The target is a GatB/YqeY domain-containing protein from Hyphomicrobiales.

Target sequence: MSLIAQIKTDLLESRKARTDAVRTALLTTLSAEIATVGKTKENRDTTEEEASAVVRKFVKNAGQTLSDLEKAGRDTGAIQHELAILKAYLPAAPTIEELEAAIAEIVAGSDATGGKPGALRGLVMKNLKDRFGDRFDGAAAAPVVGRVLGA

Starting nanobody, numbered sequentially along the chain: QVQLVESGGGSVQAGGSLRLSCAASGNISSIKEMGWFRQGPGKEREGVASIFIIADVTYYTDSVKGRFTISQDNAKNTIYLQMNSLKPEDTAMYFCAGATGGGFSLLSLSGFTYWGRGTQVTVSS

This is the structural model for those sequences.
């Protein structure tokens, strides 16, 4: 089932069940924003890739809210629930082991002796993005890259 | 481009009521959530209440829960804050704000991109 179709189905089920108002409200807004992308851009249907990008935007925004709430010492239960709902639509993020293995392969295949330090980090991040596609999370990968390359 | 214009501020005695309005204009279809923030003398700006426009879901900071009500009139592109049982600690500059990001901000400042100039609310004892 496509991402767009799955979100639409989940929204209808959530409205019928009426057991999770946060979920229903979130999926209502997510579905509406996805539909708007193709219509606003070129007056066409939204693509699956575009829908995935909207979901990743929602995840990014929720992550920033989580960080802000933690800094303020506020309860994070509601935002964590939102994150869990959203992340279920994305491929599972690479594990730390998968990231470390991929970084080691990228470094082994590169001319690390000829590159500037920042260039190697940028090369690794670009290759990780290319390799993992929709699973790639730059914010999650960056600390792992820094640790592996700095160690 | 979005413009947010607050109105309805003023002075009132403790226990009184005020109703703030925030009219939105411009590319308002980009706004997913609107809210009210306030900043008292010498204090950081804090969230008061927000409303998620499409789903009509509201959120309140604990100190105003039960006393303040946020609402919207989509025909007028306006949100309201009905403030009842006002206390001197509610004295602040009140700002209307709009968020273009997805998901619920839960009154996080970083989620809000557009801001009004604010309207002063003063509650005397």
């Amino acid at each position: 089932m496509s991402l767009i179709a799955q979100i639409k189905t989940d929204l209808l089920e959530s409205r019928k069940a009426r057991t999770d108002a946060v979920r229903t409200a979130l999926l209502t807004t997510l579905s509406a924003e996805i539909a708007t992308v193709g219509k606003t851009k070129e007056n066409r249907d939204t693509t699956e890739e575009e829908a995935s990008a909207v979901v990743r935007k929602f995840v990014k925004n929720a992550g920033q809210t989580l960080s802000d709430l933690e800094k303020a010492g506020r309860d994070t239960g509601a935002i964590q629930h939102e994150l869990a709902i959203l992340k279920a639509y994305l491929p599972a993020a690479p594990t730390i082991e998968e990231l470390e293995a991929a970084i080691a392969e990228i470094v082994a295949g590169s001319d690390a002796t000829g590159g500037k330090p920042g260039a190697l980090r940028g090369l690794v991040m670009k290759n990780l993005k290319d390799r993992f596609g929709d699973r790639f999370d730059g914010a999650a990968a960056a600390p792992v890259v820094g640790r592996v390359l700095g160690a | 481009q979005v413009q947010l214009v607050e109105s309805g501020g003023g002075s009132v005695q403790a226990g009184g009521s005020l109703r703030l309005s925030c009219a939105a204009s411009g590319n308002i279809s980009s706004i997913k959530e609107m809210g009210w923030f306030r900043q008292g003398p010498g204090k950081e700006r804090e969230g008061v209440a927000s409303i998620f426009i499409i789903a009509d879901v509201t959120y309140y900071t604990d100190s105003v829960k039960g006393r303040f009500t946020i609402s919207q009139d989509n025909a007028k592109n306006t949100i309201y804050l009905q403030m009842n049982s006002l206390k001197p600690e509610d004295t602040a500059m009140y700002f209307c704000a709009g968020a273009t990001g997805g998901g619920f901000s839960l009154l996080s400042l970083s989620g809000f991109t557009y801001w009004g100039r604010g309207t002063q609310v003063t509650v005397s004892s």

Every structure and effect described here comes from computational prediction, not from measurement.

## Trial 1: Positions 108 and 109

Ser108Lys + Leu109Val makes the modelled interaction far weaker than in the starting design. In the binder's CDR3, Ser108 sits against target Thr65 and hydrogen-bonds to target Asp68, while Leu109 has no consistent partner. Lysine might seem a good match for aspartate, but the variant has no reliable placement, perhaps because the long side chain does not fit.

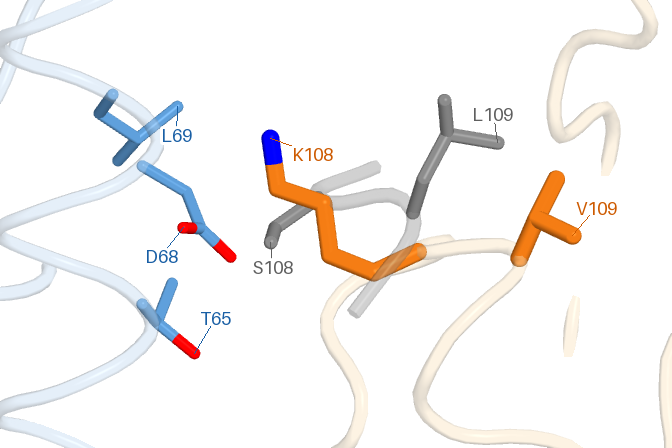
Ser108Lys + Leu109Val, with old side chains in gray, new ones in orange, and target Thr65, Asp68 and Leu69 in blue. In every panel, a dashed line is a polar contact in that particular model; only those that persist from model to model count as bonds in the text.

## Trial 2: Positions 54, 102 and 106

Ile54Asn + Gly102Pro + Leu106Gly is strongly disfavored by the calculation. Binder Ile54 and Gly102 only graze the target, whereas Leu106 rests against target Thr65 and Ile79. No clear binding mode remains, and removing the leucine's nonpolar side chain is the likeliest cause.

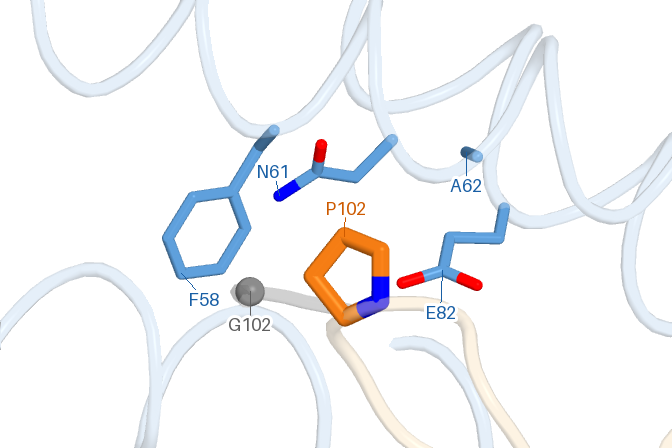
Gly102Pro with target Phe58, Asn61, Ala62 and Glu82.

## Trial 3: Positions 100, 102 and 110

With Thr100Lys + Gly102Pro + Ser110Asn, predicted affinity is higher, and this variant replaces the starting design as the incumbent. Pro102 lies against target Lys57 and Phe58, which glycine only brushes, and its backbone hydrogen-bonds to target Asn61. Its ring may also stiffen the loop. Asn110 keeps serine's hydrogen bond to target Asp68 and adds packing, while Lys100 finds no lasting partner. Elsewhere, binder Lys32 gains a salt bridge to target Glu33, and binder Ser108 loses its bond to Asp68.

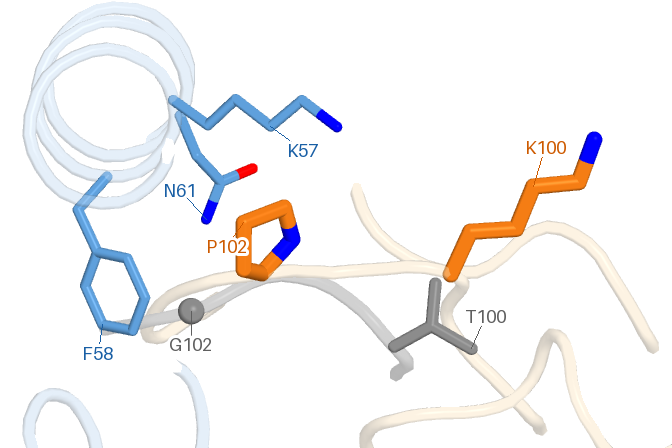
Thr100Lys + Gly102Pro with target Lys57, Phe58 and Asn61.

## Trial 4: Positions 32 and 105

Lys32Tyr + Ser105His is expected to hurt badly. Binder Ser105 only skims target Thr65, but Lys32 in CDR1 pairs with target Glu33. Tyrosine cannot replace that positive charge, which may be why the variant cannot be placed with confidence.

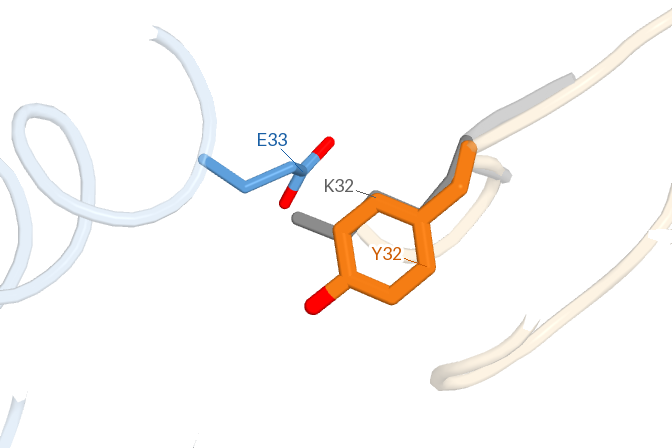
Lys32Tyr, laid onto the incumbent's pose, with target Glu33.

## Trial 5: Positions 32 and 101

The calculation favors Lys32Arg + Gly101Ser, and both mutations are kept. Arginine preserves the salt bridge to target Glu33, and serine hydrogen-bonds to target Asn61 where glycine has no steady contact. Binder Pro102 and Leu106 gain packing with target Glu33 and Ala78, respectively, while binder Phe104 shifts from target Ala25 and Leu26 toward Asn61. Either mutation could account for the gain.

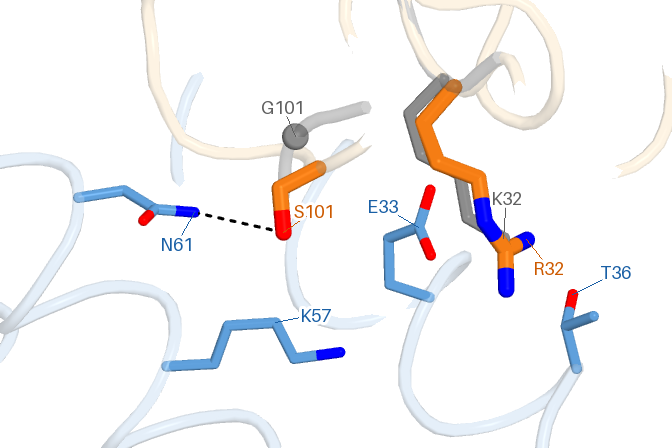
Lys32Arg + Gly101Ser with target Glu33, Thr36, Lys57 and Asn61.

## Trial 6: Positions 57, 59 and 106

Val57Thr + Tyr59Gly + Leu106Thr is expected to be a much weaker binder. In the incumbent, Val57 covers target Ala25 and Thr28, Leu106 covers target Ala78 and Ile79, and Tyr59 has no stable contact. No dependable complex emerges, plausibly because the threonines put hydroxyls against largely nonpolar surfaces.

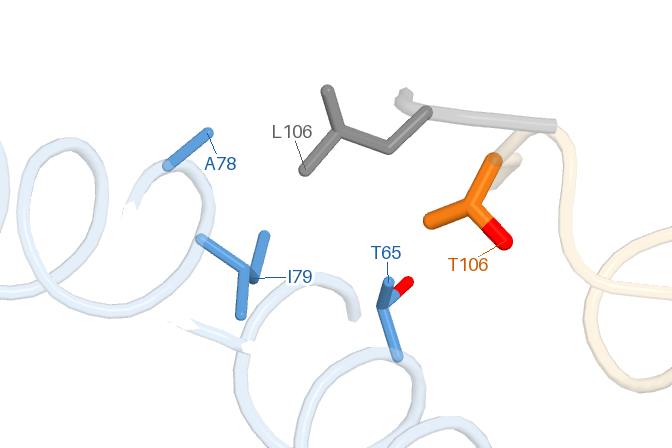
Leu106Thr, laid onto the incumbent's pose, with target Thr65, Ala78 and Ile79.

## Trial 7: Positions 32 and 52

Predicted affinity is far lower with Arg32Lys + Phe52Leu, and the binding mode is uncertain. Lysine already bridges to target Glu33 in trial 3, so suspicion falls on leucine replacing the CDR2 ring that leans on target Thr29. The contacts do not explain so large a drop.

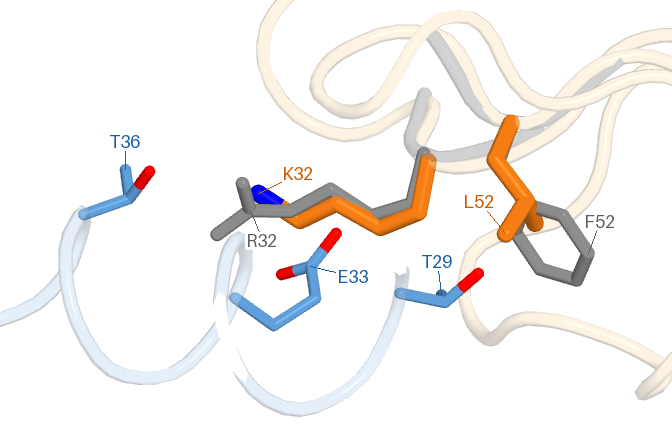
Arg32Lys + Phe52Leu, laid onto the incumbent's pose, with target Thr29, Glu33 and Thr36.

## Trial 8: Positions 32, 104 and 110

Arg32Lys + Phe104Tyr + Asn110Ser greatly weakens the modelled interaction, leaving no trustworthy pose. Lys32 and Ser110 both occur in the starting design, so the novelty is a hydroxyl on the ring beside target Asn61 and Gln64. It may fit poorly, although giving up Asn110's packing with target Asp68 could also contribute.

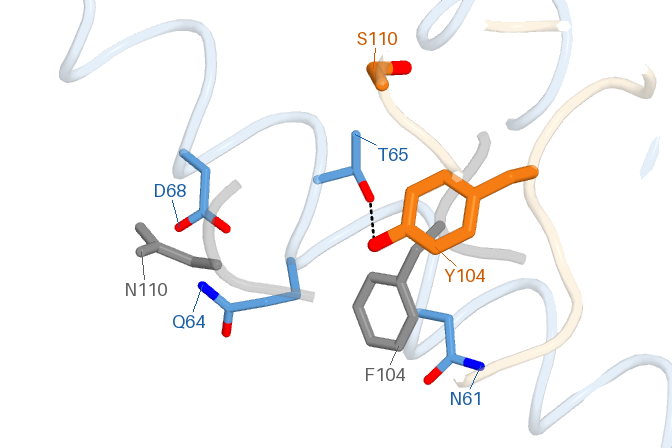
Phe104Tyr + Asn110Ser with target Asn61, Gln64, Thr65 and Asp68.

## Trial 9: Positions 52 and 108

Phe52Leu + Ser108Asp is heavily disfavored by the calculation and yields no convincing complex. In this incumbent, Ser108 again hydrogen-bonds to target Asp68, so aspartate would probably bring like charges together. The change at binder position 52, against target Thr29, may add to the cost.

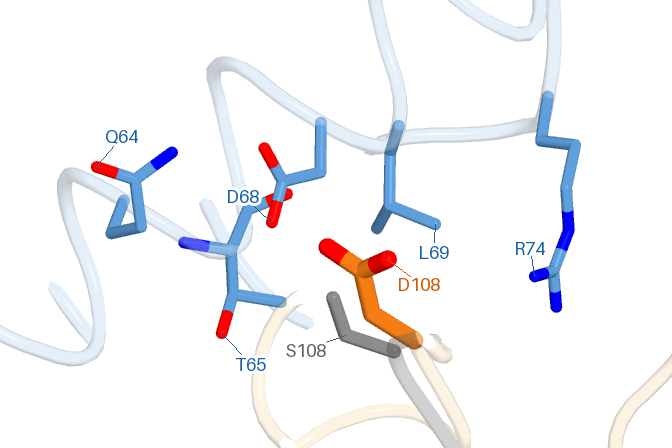
Ser108Asp, laid onto the incumbent's pose, with target Thr65, Asp68 and Arg74.

## Trial 10: Positions 52 and 102

Phe52Ser + Pro102Leu lowers predicted affinity sharply. Binder Pro102 nestles among target Glu33, Lys57 and Phe58, and leucine has neither its compact shape nor its backbone restraint. Serine also removes the ring beside target Thr29. With no reliable pose, this trial cannot separate the two effects.

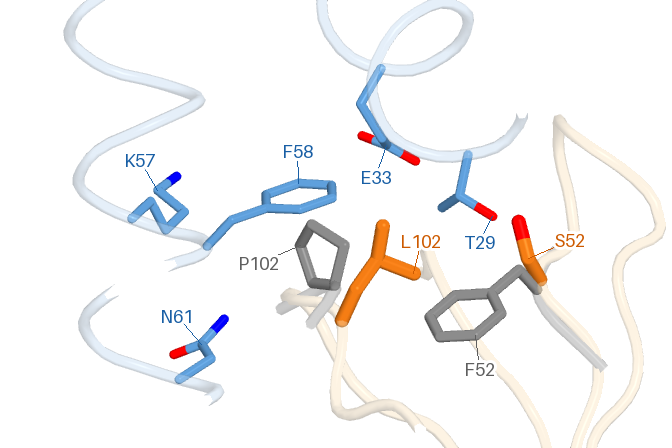
Phe52Ser + Pro102Leu with target Thr29, Glu33, Lys57, Phe58 and Asn61.

## Trial 11: Positions 103 and 106

Gly103Ser + Leu106Trp is expected to hurt. Tryptophan keeps leucine's contacts with target Ala78 and Ile79, reaches Thr65 and hydrogen-bonds to Glu82, while binder position 103 stays in marginal contact. However, binder Ser108 and Asn110 lose packing with target Thr65 and Asp68, suggesting that the added bulk displaces the rest of the loop.

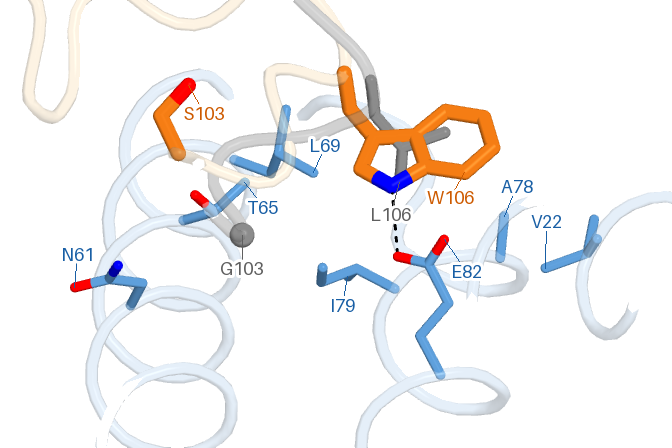
Gly103Ser + Leu106Trp with target Asn61, Thr65, Ala78, Ile79 and Glu82.

## Trial 12: Positions 59 and 104

The modelled interaction gets weaker with Tyr59Met + Phe104Leu. Neither residue at binder position 59 steadily engages the target. Leu104 meets target Leu26 and Glu82 instead of Asn61 and Gln64. The cost may lie further off, since binder Ile54 and Ala55 lose packing with target Ala32 and Thr29, and binder Asn110 loses its hydrogen bond to target Asp68.

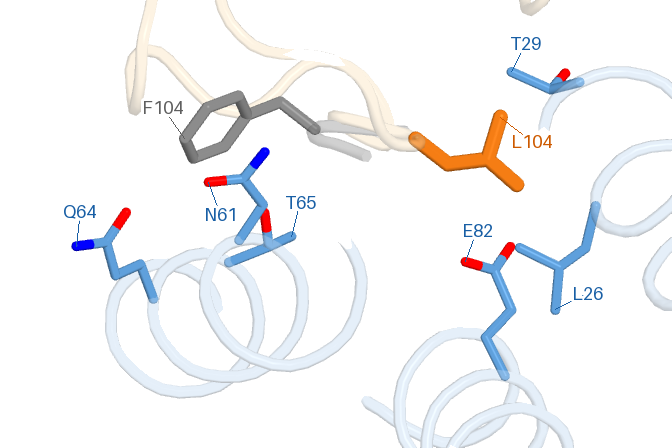
Phe104Leu with target Leu26, Asn61, Gln64 and Glu82.

## Trial 13: Positions 108 and 110

Ser108Tyr + Asn110Phe is expected to be a far weaker binder. Both rings find target surface, Tyr108 at Thr65 and Ile79, and Phe110 at Gln64, Thr65 and Asp68. But the hydrogen bonds to Asp68 disappear, and binder Leu106 comes away from target Ala78 and Ile79. Aromatic packing seems a poor exchange for small polar groups beside this carboxylate.

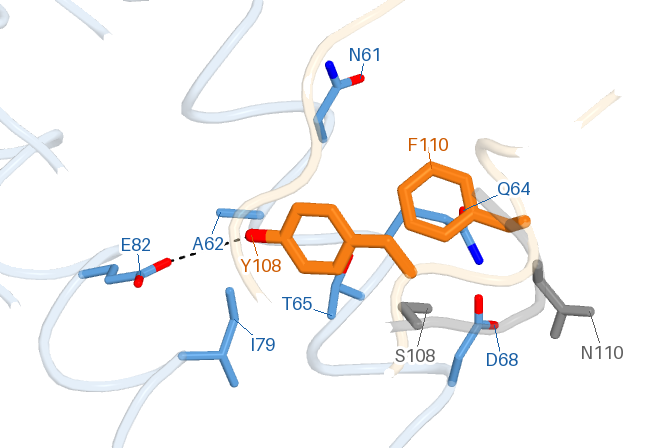
Ser108Tyr + Asn110Phe with target Gln64, Thr65, Asp68 and Ile79.

## Trial 14: Positions 101, 104 and 106

Ser101Arg + Phe104Arg + Leu106Phe strengthens the modelled interaction and becomes the incumbent. Where serine bonds to target Asn61, Arg101 stretches along Asn61 and Gln64, hydrogen-bonds to Thr65 and forms a salt bridge with Asp68. Arg104 trades phenylalanine's packing for a salt bridge to target Glu82. Phe106 covers target Ala78, Ile79 and Glu82, and the backbone at binder positions 106 and 107 bonds to target Arg74. Matching the acidic surface is a plausible explanation, though no mutation is tested alone.

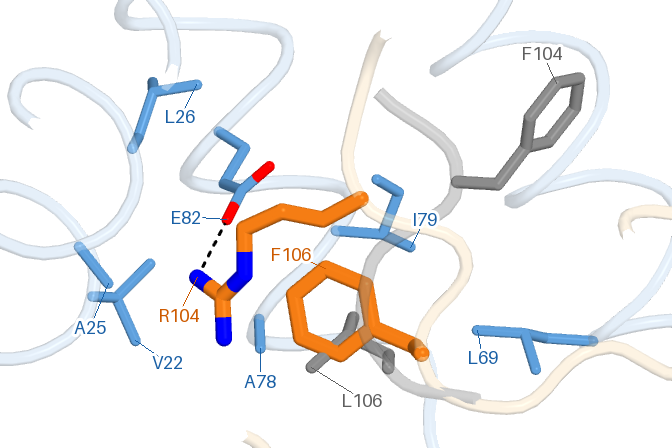
Phe104Arg + Leu106Phe with target Leu26, Ala78, Ile79 and Glu82.

## Trial 15: Positions 52 and 106

Phe52Ser + Phe106Leu is expected to help, and both mutations carry forward. Ser52 only grazes target Thr29, and Leu106 retains target Ile79 and the backbone bond to Arg74. The smaller side chains may let their neighbours settle: binder Ala55 regains target Thr29, and binder Arg104 now lies along target Ala25 and Leu26, although Arg101 loses its salt bridge. That Ser52 is accepted here points toward Pro102Leu as the problem in trial 10.

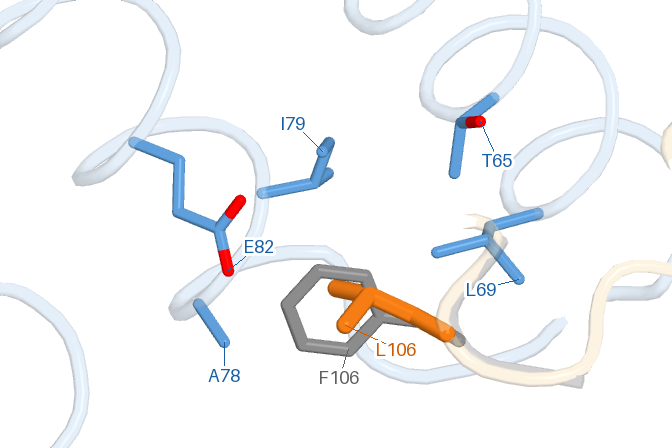
Phe106Leu with target Thr65, Leu69, Ala78, Ile79 and Glu82.

## Trial 16: Positions 52, 103 and 104

With Ser52Asp + Gly103Glu + Arg104Lys, predicted affinity is much lower and the placement is unresolved. The new carboxylates would lie near target Thr29 and Phe58, neither of which offers a countercharge. Lysine keeps the positive charge facing target Glu82 but may not reproduce arginine's broad contact with Ala25, Leu26 and Thr29.

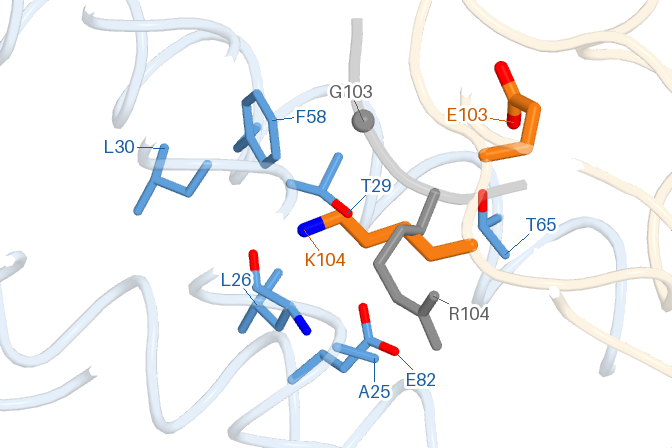
Gly103Glu + Arg104Lys, laid onto the incumbent's pose, with target Leu26, Thr29, Phe58 and Glu82.

## Trial 17: Positions 101, 104 and 108

The calculation strongly disfavors Arg101Gly + Arg104Tyr + Ser108Tyr and finds no secure binding mode. Glycine removes the side chain that reaches target Asn61 and Thr65, Tyr104 cannot form the salt bridge to target Glu82, and Tyr108 adds bulk near target Asp68. Any of these could contribute.

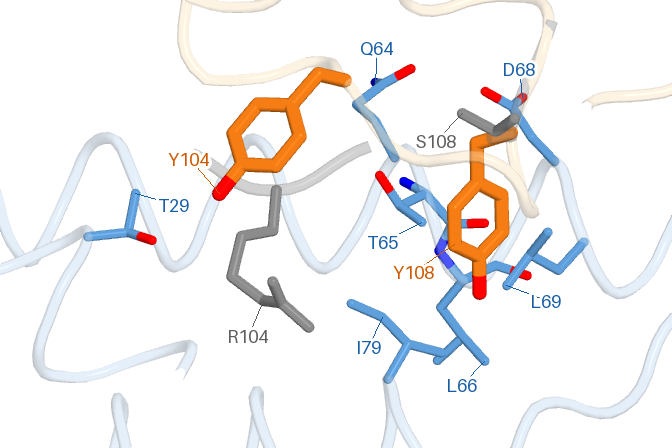
Arg104Tyr + Ser108Tyr, laid onto the incumbent's pose, with target Thr29, Thr65, Asp68 and Ile79.

## The final design and what the target wants

The best design is that of trial 15, which is expected to be a far stronger binder than the start and has a confidently predicted interface. It carries Lys32Arg + Phe52Ser + Thr100Lys + Gly101Arg + Gly102Pro + Phe104Arg + Ser110Asn.

Final sequence: QVQLVESGGGSVQAGGSLRLSCAASGNISSIREMGWFRQGPGKEREGVASISIIADVTYYTDSVKGRFTISQDNAKNTIYLQMNSLKPEDTAMYFCAGAKRPGRSLLSLNGFTYWGRGTQVTVSS

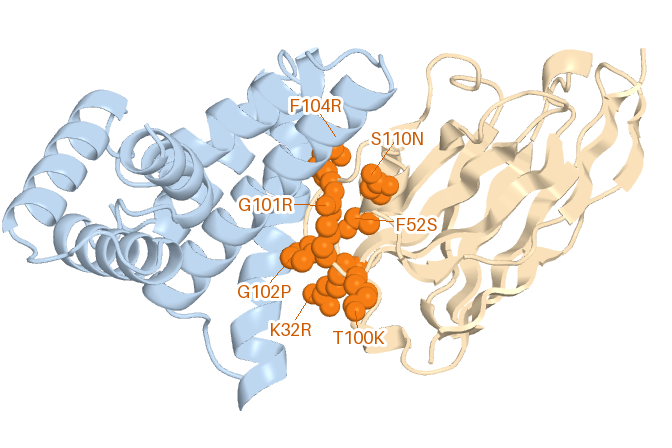
The whole final complex, with the target in pale blue, the binder in pale orange and side chains that differ from the start as orange spheres.

Because mutations always come in groups, the preferences at single positions are inferences. The predictions favor a binder that answers the acidic residues on the target's helices, with Arg32 facing target Glu33, Arg104 facing target Glu82, and a modest hydrogen-bond donor, Asn110, at target Asp68. They also favor the long, polar Arg101 along target Asn61 and Thr65, and the compact Pro102 beside target Lys57.

Nonpolar contacts complete the modelled interface. Binder Ile54, Ala55 and Val57 cover the target helix from Ala25 to Thr36. Position 106 suits leucine or phenylalanine against target Ile79, with the backbone at 106 and 107 bonding to target Arg74. Binder position 52 need not be aromatic.

The predictions disfavor variants that remove the binder's positive charge at 32 or 104, replace Pro102, enlarge Gly103, or put glycine, threonine or tryptophan at 106. The same holds for leucine or aspartate at 52, charged side chains at 108 and aromatic rings at 108 or 110. Extra local contact is not expected to help when it costs the packing and hydrogen bonds nearby.